# A minibinder against protein S100-A9-like

The starting design is a 76-residue helical minibinder that rests its first and third helices against protein S100-A9-like from Sauria.

Target sequence: MKTLMEQGLECVVNIFHQYCFGKHPDDYLQPEEFKKMLKEQAQPFLRDTTPDGVSQDAYIDQLFKKADRDHNGKLKFTEVIVVVAGALIDAHNRSHGHEHGHGHGHSHDDGHGHGHSH

Starting design: QLSPSIRRRIINVIEWQFRLLDAYVARNPGSELSRRIAREVRRHRRLLDRKRDDDEALLAIFDSLNPLVIEAQQAQ

Backbone model:
Amino acid sequence: MKTLMEQGLECVVNIFHQYCFGKHPDDYLQPEEFKKMLKEQAQPFLRDTTPDGVSQDAYIDQLFKKADRDHNGKLKFTEVIVVVAGALIDAHNRSHGHEHGHGHGHSHDDGHGHGHSH
Amino acid sequence: QLSPSIRRRIINVIEWQFRLLDAYVARNPGSELSRRIAREVRRHRRLLDRKRDDDEALLAIFDSLNPLVIEAQQAQ
Repeated sequence: MKTLMEQGLECVVNIFHQYCFGKHPDDYLQPEEFKKMLKEQAQPFLRDTTPDGVSQDAYIDQLFKKADRDHNGKLKFTEVIVVVAGALIDAHNRSHGHEHGHGHGHSHDDGHGHGHSH
Repeated sequence: QLSPSIRRRIINVIEWQFRLLDAYVARNPGSELSRRIAREVRRHRRLLDRKRDDDEALLAIFDSLNPLVIEAQQAQ
């Protein structure tokens, strides 16, 4: 029997896997699969976090490069989880309906904070 | 030919899709969308039972169920 939290985790894992079912199903996201996943599944995150003057496509390419720690041109699940964490933080911020009330030391900076966890 | 590990992951996603669609049908008895979903789930369950070792069929089942999952989500 799965709790609600386990159902959410299962959903994230299964979403990752289904986007790996491209031309050559495996356990990695190619750049085009990653882009498709974010555009179809995380549009509010993209809308909220894409910098001014940067297209969504360019922003997604930046996210991909940042996540690809092995520099092998594809993302395994553990690399994708960094992006999912950003989407989760954005969802939390959106749930407040106004400026983030938990953080300290991020609304005062140059605009693109490297996160505090709070 | 997919590795057994990847084949298992595809089957896991399909079974997850079945669970989502069954839940929608249980919550929405009698709707036209629910009747269509129940029919498609039944058909694809039988197909999965016959084709568990057929990689192309597995991906086709996933591709057929995915739009139904989206449609059920949008109707909620």

Binder Ile10, Val13, Leu59 and Phe62 gather around Phe21 in a target loop, while binder Leu2, Ile6 and Leu59 meet the nearby target Pro25. Binder Trp16 lies against a target helix, and binder Arg9 and Arg19 form salt bridges with target Asp27 and Glu10, respectively.

All structures and binding outcomes here are computed, not measured. Each variant is made from the best design so far, the incumbent, and compared with it. Changes are always to the binder.

## p.Leu2Arg

Leu2, in the binder's opening loop, touches target Pro25. The binder with arginine here is a far weaker predicted hit than the incumbent. It has no reliable modelled placement, perhaps because a charged side chain makes a poor cover for the nonpolar proline ring.

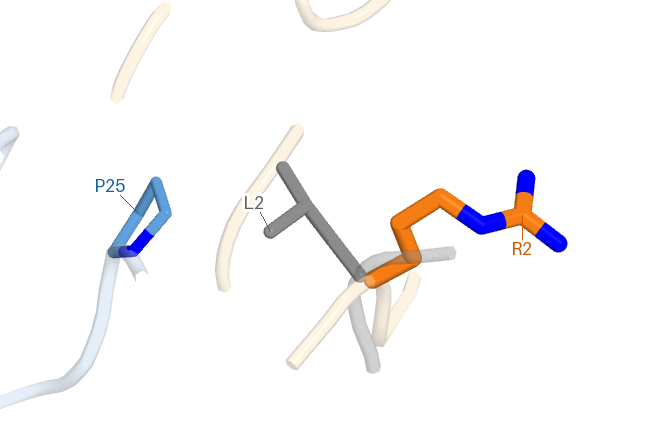
p.Leu2Arg beside target Pro25, with the old side chain gray, the new one orange and target residues blue. Throughout, dashed lines are the polar contacts of just the one model drawn; a bond that most other predictions lack is treated as absent in the text.

## p.Ile10Thr

Ile10, on helix 1, leans against target Phe21. Threonine is predicted to cause a large impairment. No dependable bound arrangement emerges, and the smaller, polar side chain probably offers the aromatic ring too little hydrophobic surface.

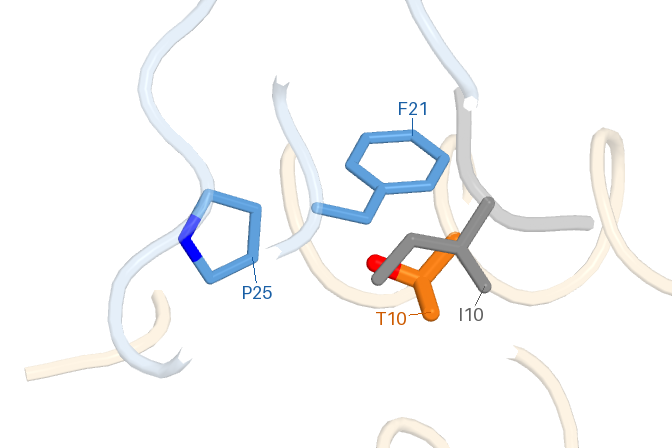
p.Ile10Thr with target Phe21 and Pro25.

## p.Ile10Met

The same Ile10, beside target Phe21, becomes methionine. Predicted affinity improves, and this variant becomes the incumbent. Met10 reaches both Phe21 and Pro25 of the target, suggesting that a longer, flexible nonpolar chain fits this loop better. Binder Gln17 and Asn66 also gain hydrogen bonds to target Gln18, although binder Trp16 loses touch with target Ile15.

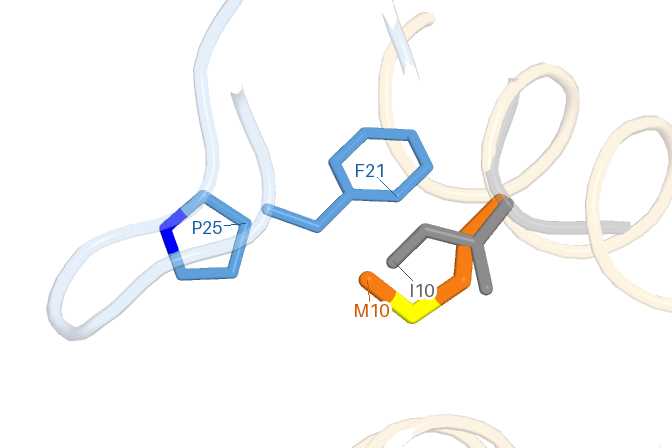
p.Ile10Met with target Phe21 and Pro25.

## p.Gln74Lys

Gln74, near the end of helix 3, makes no lasting contact with the target. The computed binding call for lysine is essentially no change, so the incumbent stays. Lys74 is equally unengaged, which likely explains the indifference.

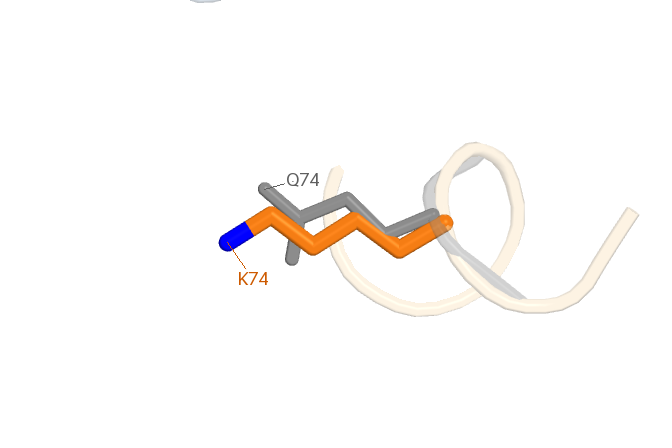
p.Gln74Lys, with no target residue near enough to draw.

## p.Phe62Lys

Phe62, on helix 3, sits against target Gln18 and Phe21. The predicted effect of lysine on binding is strongly unfavorable. Lys62 keeps both neighbours and hydrogen-bonds to the target Phe21 backbone, while binder Gln73 loses its bond to target Gln41. The new bond probably cannot repay the cost of partly burying a charge.

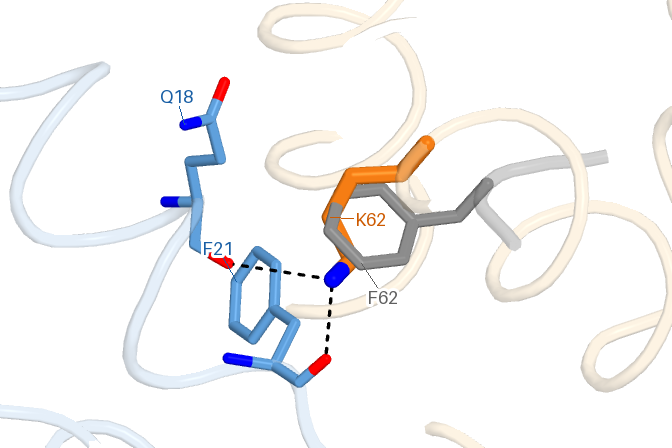
p.Phe62Lys with target Gln18 and Phe21.

## p.Arg9Lys

In the incumbent, Arg9 on helix 1 touches target His17 but no longer makes its original salt bridge. By comparison, the binder carrying lysine shows a gain in predicted affinity, and the change is kept. Lys9 retains the His17 contact and pairs with target Asp27, so the shorter chain may position its charge better. Binder Ile6 also reaches Asp27, while binder Asn66 loses its hydrogen bond to target Gln18.

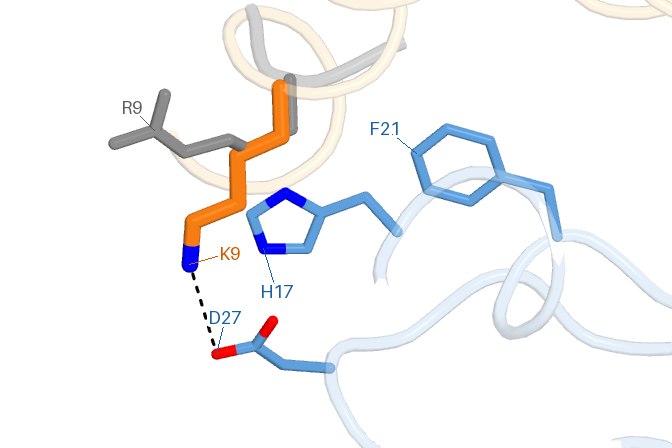
p.Arg9Lys with target His17, Phe21 and Asp27.

## p.Met10Arg

Met10 spans target Phe21 and Pro25. With arginine in its place, the binder is a much weaker predicted hit than the incumbent. It cannot be placed on the target with confidence. Arginine is also long and flexible, so this site seems to need nonpolar character as well as reach.

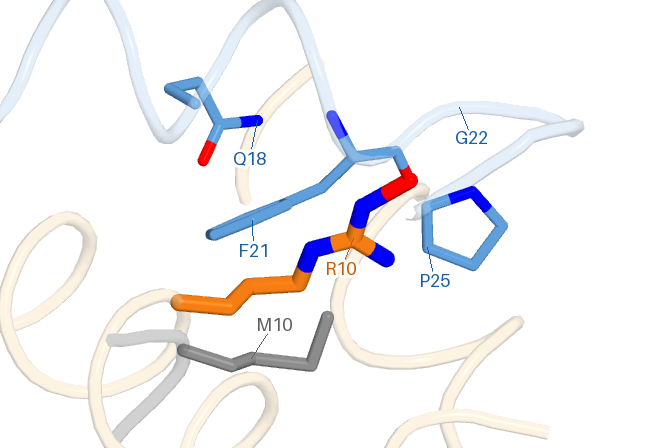
p.Met10Arg with target Gln18, Phe21, Gly22 and Pro25.

## p.Leu59Met and p.Asn66His

On helix 3, Leu59 now only grazes target Pro25, and Asn66 rests on target Gln18. The pair is a predicted improvement, and both changes enter the incumbent. Met59 settles against Pro25, His66 contacts target Tyr19 as well as Gln18, and binder Ile70 meets target Glu40. Fuller packing along helix 3 is a plausible cause, but neither change can be credited alone.

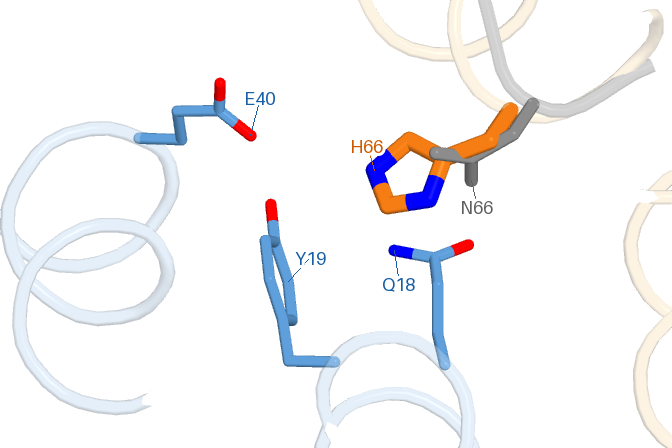
p.Asn66His with target Gln18, Tyr19 and Glu40.

## p.Gln17Asp

Gln17, on helix 1, hydrogen-bonds to target Gln18. Modelled affinity with aspartate is compromised. Asp17 still bonds to that partner, and binder Asn12 gains a bond to target Asn14, so the contacts do not explain the decline. Stripping water from a carboxylate may be costly here.

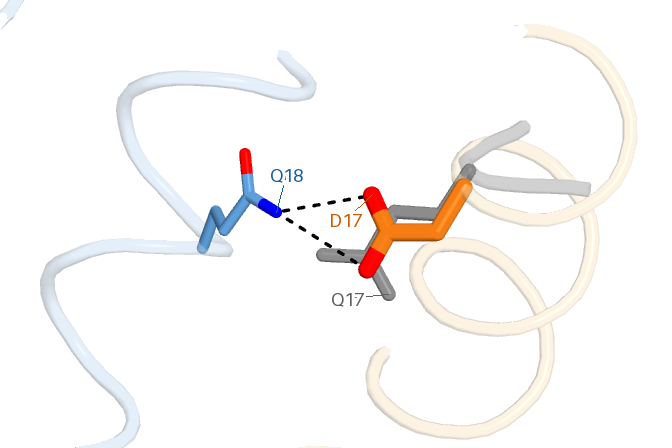
p.Gln17Asp with target Gln18.

## p.Lys9His and p.Gln17Ala

Lys9 touches target His17 and pairs with target Asp27, while Gln17 bonds to target Gln18. The computed binding call for these helix 1 changes is a large loss. His9 keeps the histidine contact without the salt bridge, and Ala17 has no stable partner. Histidine is mostly uncharged and alanine's side chain cannot hydrogen-bond, so either or both could be responsible.

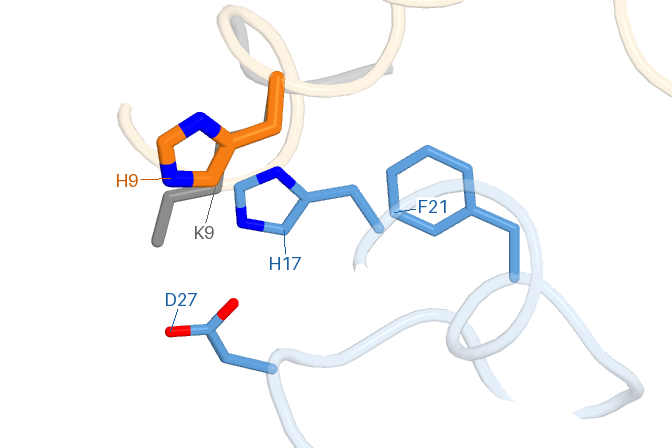
p.Lys9His with target His17, Phe21 and Asp27.

## p.Leu2Pro and p.Ile70Arg

Leu2 covers target Pro25, and Ile70 on helix 3 lies against target Glu40. Evaluated together, the changes are predicted to be highly unfavorable. Arg70 adds a salt bridge to Glu40, but binder Gln73 loses its bonds to target Glu40 and Gln41. Pro2 hardly reaches target Pro25, and binder Met10 leaves it. These losses appear to outweigh the new charge pair.

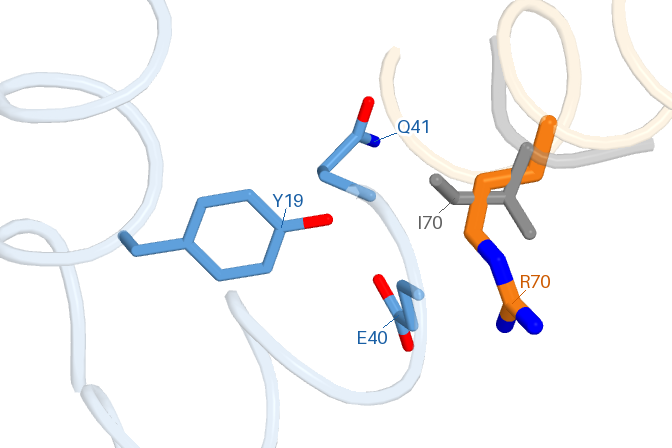
p.Ile70Arg with target Tyr19, Glu40 and Gln41.

## p.Phe62Met

The Phe62 ring contacts target Gln18 and Phe21. Compared with the incumbent, the methionine variant shows about the same predicted affinity and is not adopted. Met62 keeps only Phe21, which binder Ile6 and Lys9 now also touch, and binder His66 bonds to target Tyr19. A flexible hydrophobic chain can apparently stand in for the ring.

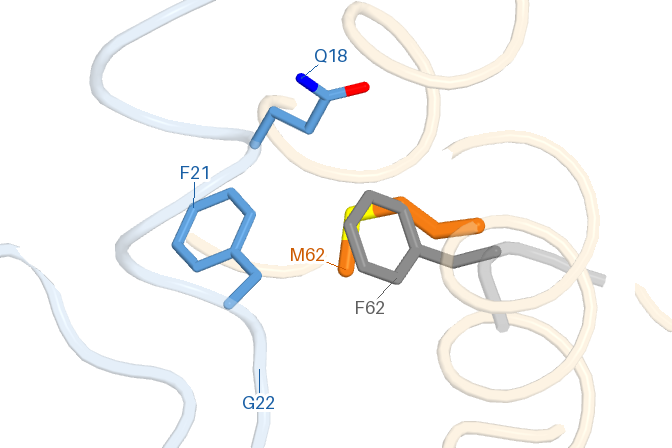
p.Phe62Met with target Gln18, Phe21 and Gly22.

## p.Leu2Trp and p.Gln73Ser

Leu2 meets target Pro25, while Gln73 on helix 3 hydrogen-bonds to target Gln41 and the backbone of target Glu40. The binder with both changes is a far weaker predicted hit. Trp2 still touches Pro25, but Ser73 makes neither bond. Binder Met10, Gln17 and Ile70 also lose their links to target Pro25, Gln18 and Glu40, respectively. Added bulk at one end, lost reach at the other, or both may unsettle the interface.

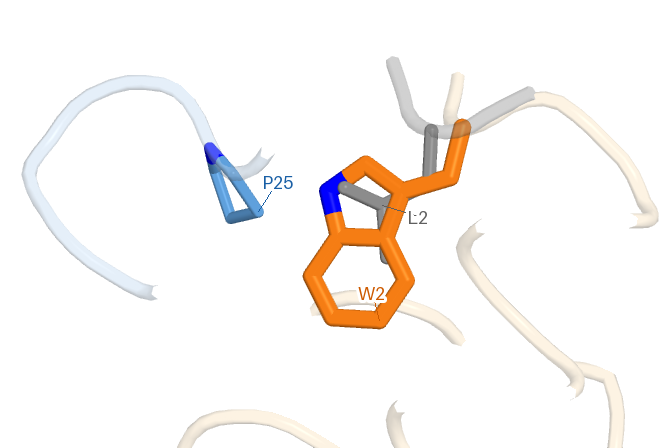
p.Leu2Trp with target Pro25.

## p.Arg19Ile and p.Met59Arg

Arg19, on helix 1, pairs with target Glu10 but lies near the like charge of target Lys2. Met59 rests on target Pro25. The prediction is a wash, and neither change is kept. Ile19 disengages, Arg59 trades its packing for hydrogen bonds to the backbone of target Phe21 and Gly22, and binder His66 bonds to target Glu40. Gains and losses may cancel, including the attraction and repulsion removed with Arg19.

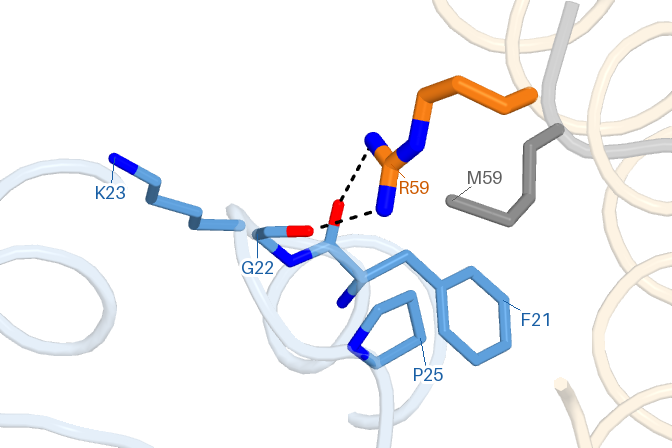
p.Met59Arg with target Phe21, Gly22, Lys23 and Pro25.

## p.Val13Phe and p.Phe62His

Val13 on helix 1 and Phe62 on helix 3 both touch target Gln18 and Phe21. Predicted affinity for this variant is severely compromised. Phe13 extends to target Asn14, and His62 bonds to the target backbone, but binder Lys9, Trp16 and Gln17 lose interactions with target His17, Ile15 and Gln18, respectively. Crowding under helix 1 and added polarity beside target Phe21 are both possible causes.

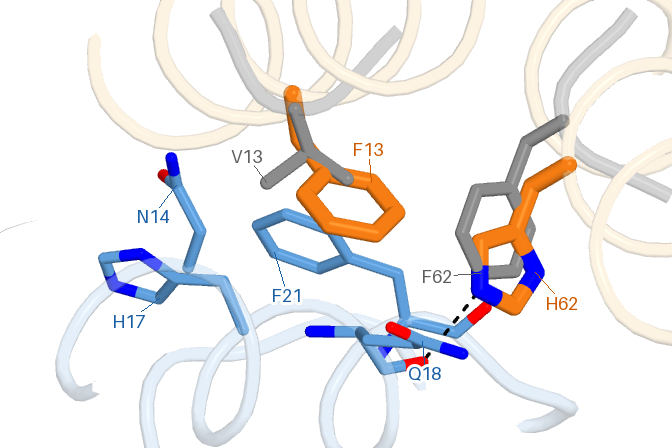
p.Val13Phe and p.Phe62His with target Asn14, His17, Gln18 and Phe21.

## p.Trp16Phe

Trp16, on helix 1, lies across Cys11, Asn14 and Ile15 of a target helix. The computed binding call for phenylalanine is a loss. Phe16 touches the same residues, so lost partners are not the explanation. Its smaller ring may cover them less completely.

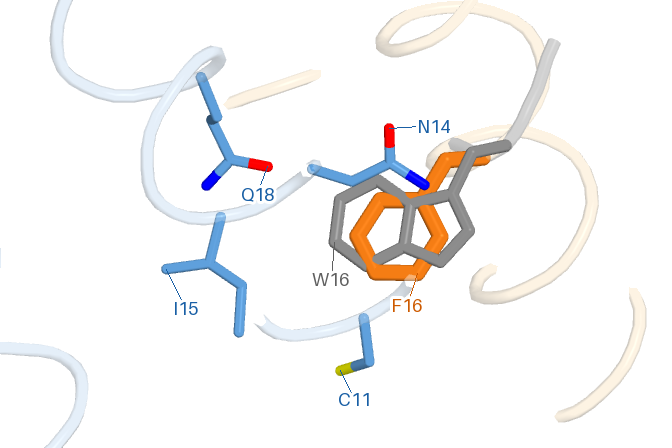
p.Trp16Phe with target Cys11, Asn14, Ile15 and Gln18.

## p.Met59Arg and p.Gln73Ala

Met59 contacts target Pro25, and Gln73 bonds to target Glu40 and Gln41. The modelled effect of changing both is unfavorable. Arg59 again bonds to the backbone of target Phe21 and Gly22, while Ala73 holds nothing steadily. Since Arg59 is tolerated alongside Ile19, the missing glutamine is the likelier cause, though it is not tested alone.

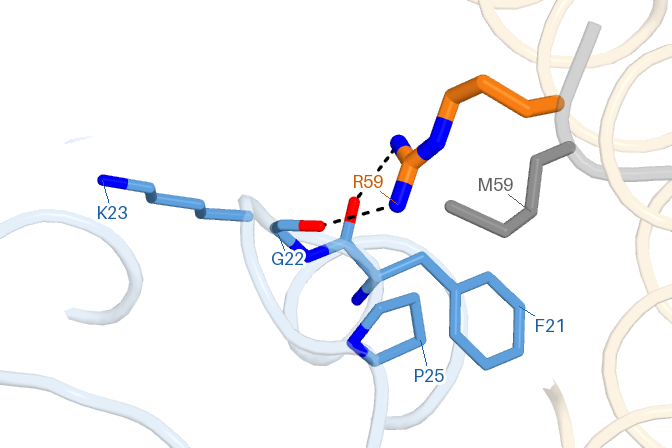
p.Met59Arg with target Phe21, Gly22, Lys23 and Pro25.

## p.Met59Thr

Met59, against target Pro25, becomes the smaller threonine. Relative to the incumbent, predicted affinity is about unchanged, and methionine stays. Thr59 makes no persistent contact, suggesting that packing from this position contributes little.

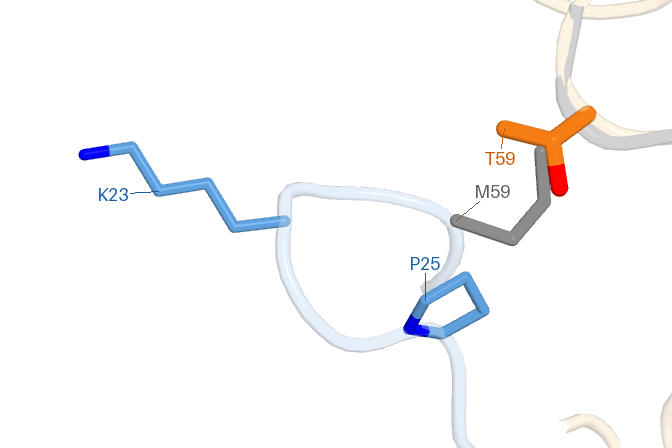
p.Met59Thr with target Lys23 and Pro25.

## p.Phe62Tyr and p.Gln73Lys

Phe62 sits on target Gln18 and Phe21, and Gln73 bonds to target Glu40 and Gln41. This variant is a much weaker predicted hit than the incumbent. Tyr62 preserves the packing and adds a bond to the Gln18 backbone, whereas Lys73 merely brushes Gln41. The lost glutamine bonds may be to blame, although the tyrosine hydroxyl could carry its own burial cost.

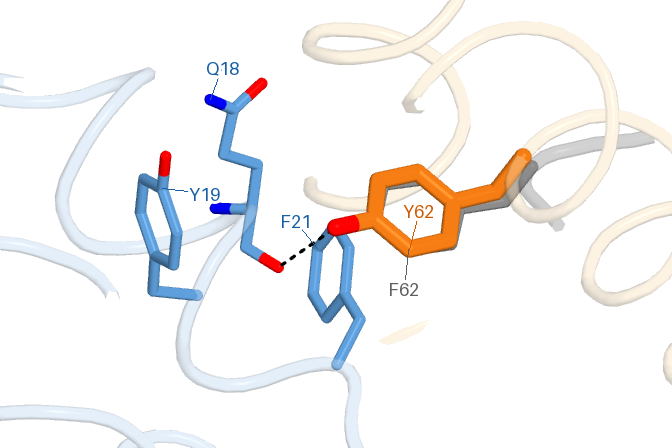
p.Phe62Tyr with target Gln18, Tyr19 and Phe21.

## The final design and what the target wants

The overall best carries p.Arg9Lys, p.Ile10Met, p.Leu59Met and p.Asn66His. It is predicted to bind far better than the starting design, and its interface is modelled with confidence.

Final design: QLSPSIRRKMINVIEWQFRLLDAYVARNPGSELSRRIAREVRRHRRLLDRKRDDDEALMAIFDSLHPLVIEAQQAQ

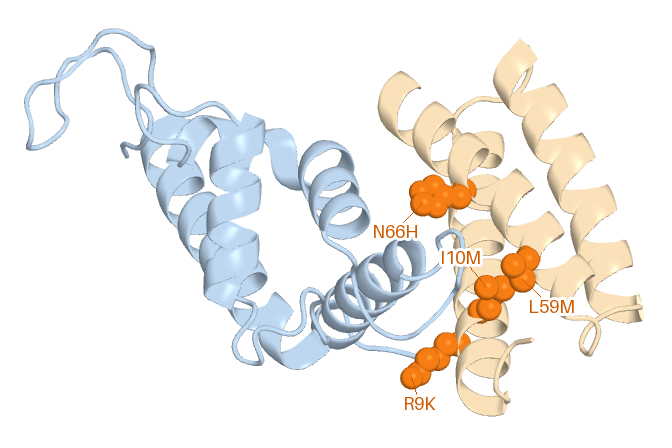
The final complex, with the target pale blue, the binder pale orange and side chains that differ from the start as orange spheres.

The predictions favor a nonpolar cradle for target Phe21 and Pro25, built from binder Leu2, Ile6, Met10, Val13 and either phenylalanine or methionine at 62. Against the adjoining target helix, they prefer tryptophan to phenylalanine at binder position 16.

Around this core, they favor polar side chains of suitable reach: binder Lys9 for target Asp27, Gln17 for target Gln18, His66 for target Gln18 and Tyr19, and Gln73 for target Glu40 and Gln41. Support for Val13, His66 and Gln73 comes only from paired changes, and Ile6 is never varied. Binder positions 59 and 74, and possibly 19, appear more forgiving.

The predictions argue against positive charge at binder positions 2, 10 and 62, threonine at 10 and aspartate at 17. They also caution against judging a change by an added hydrogen bond or salt bridge, since several variants gain one and still fare far worse.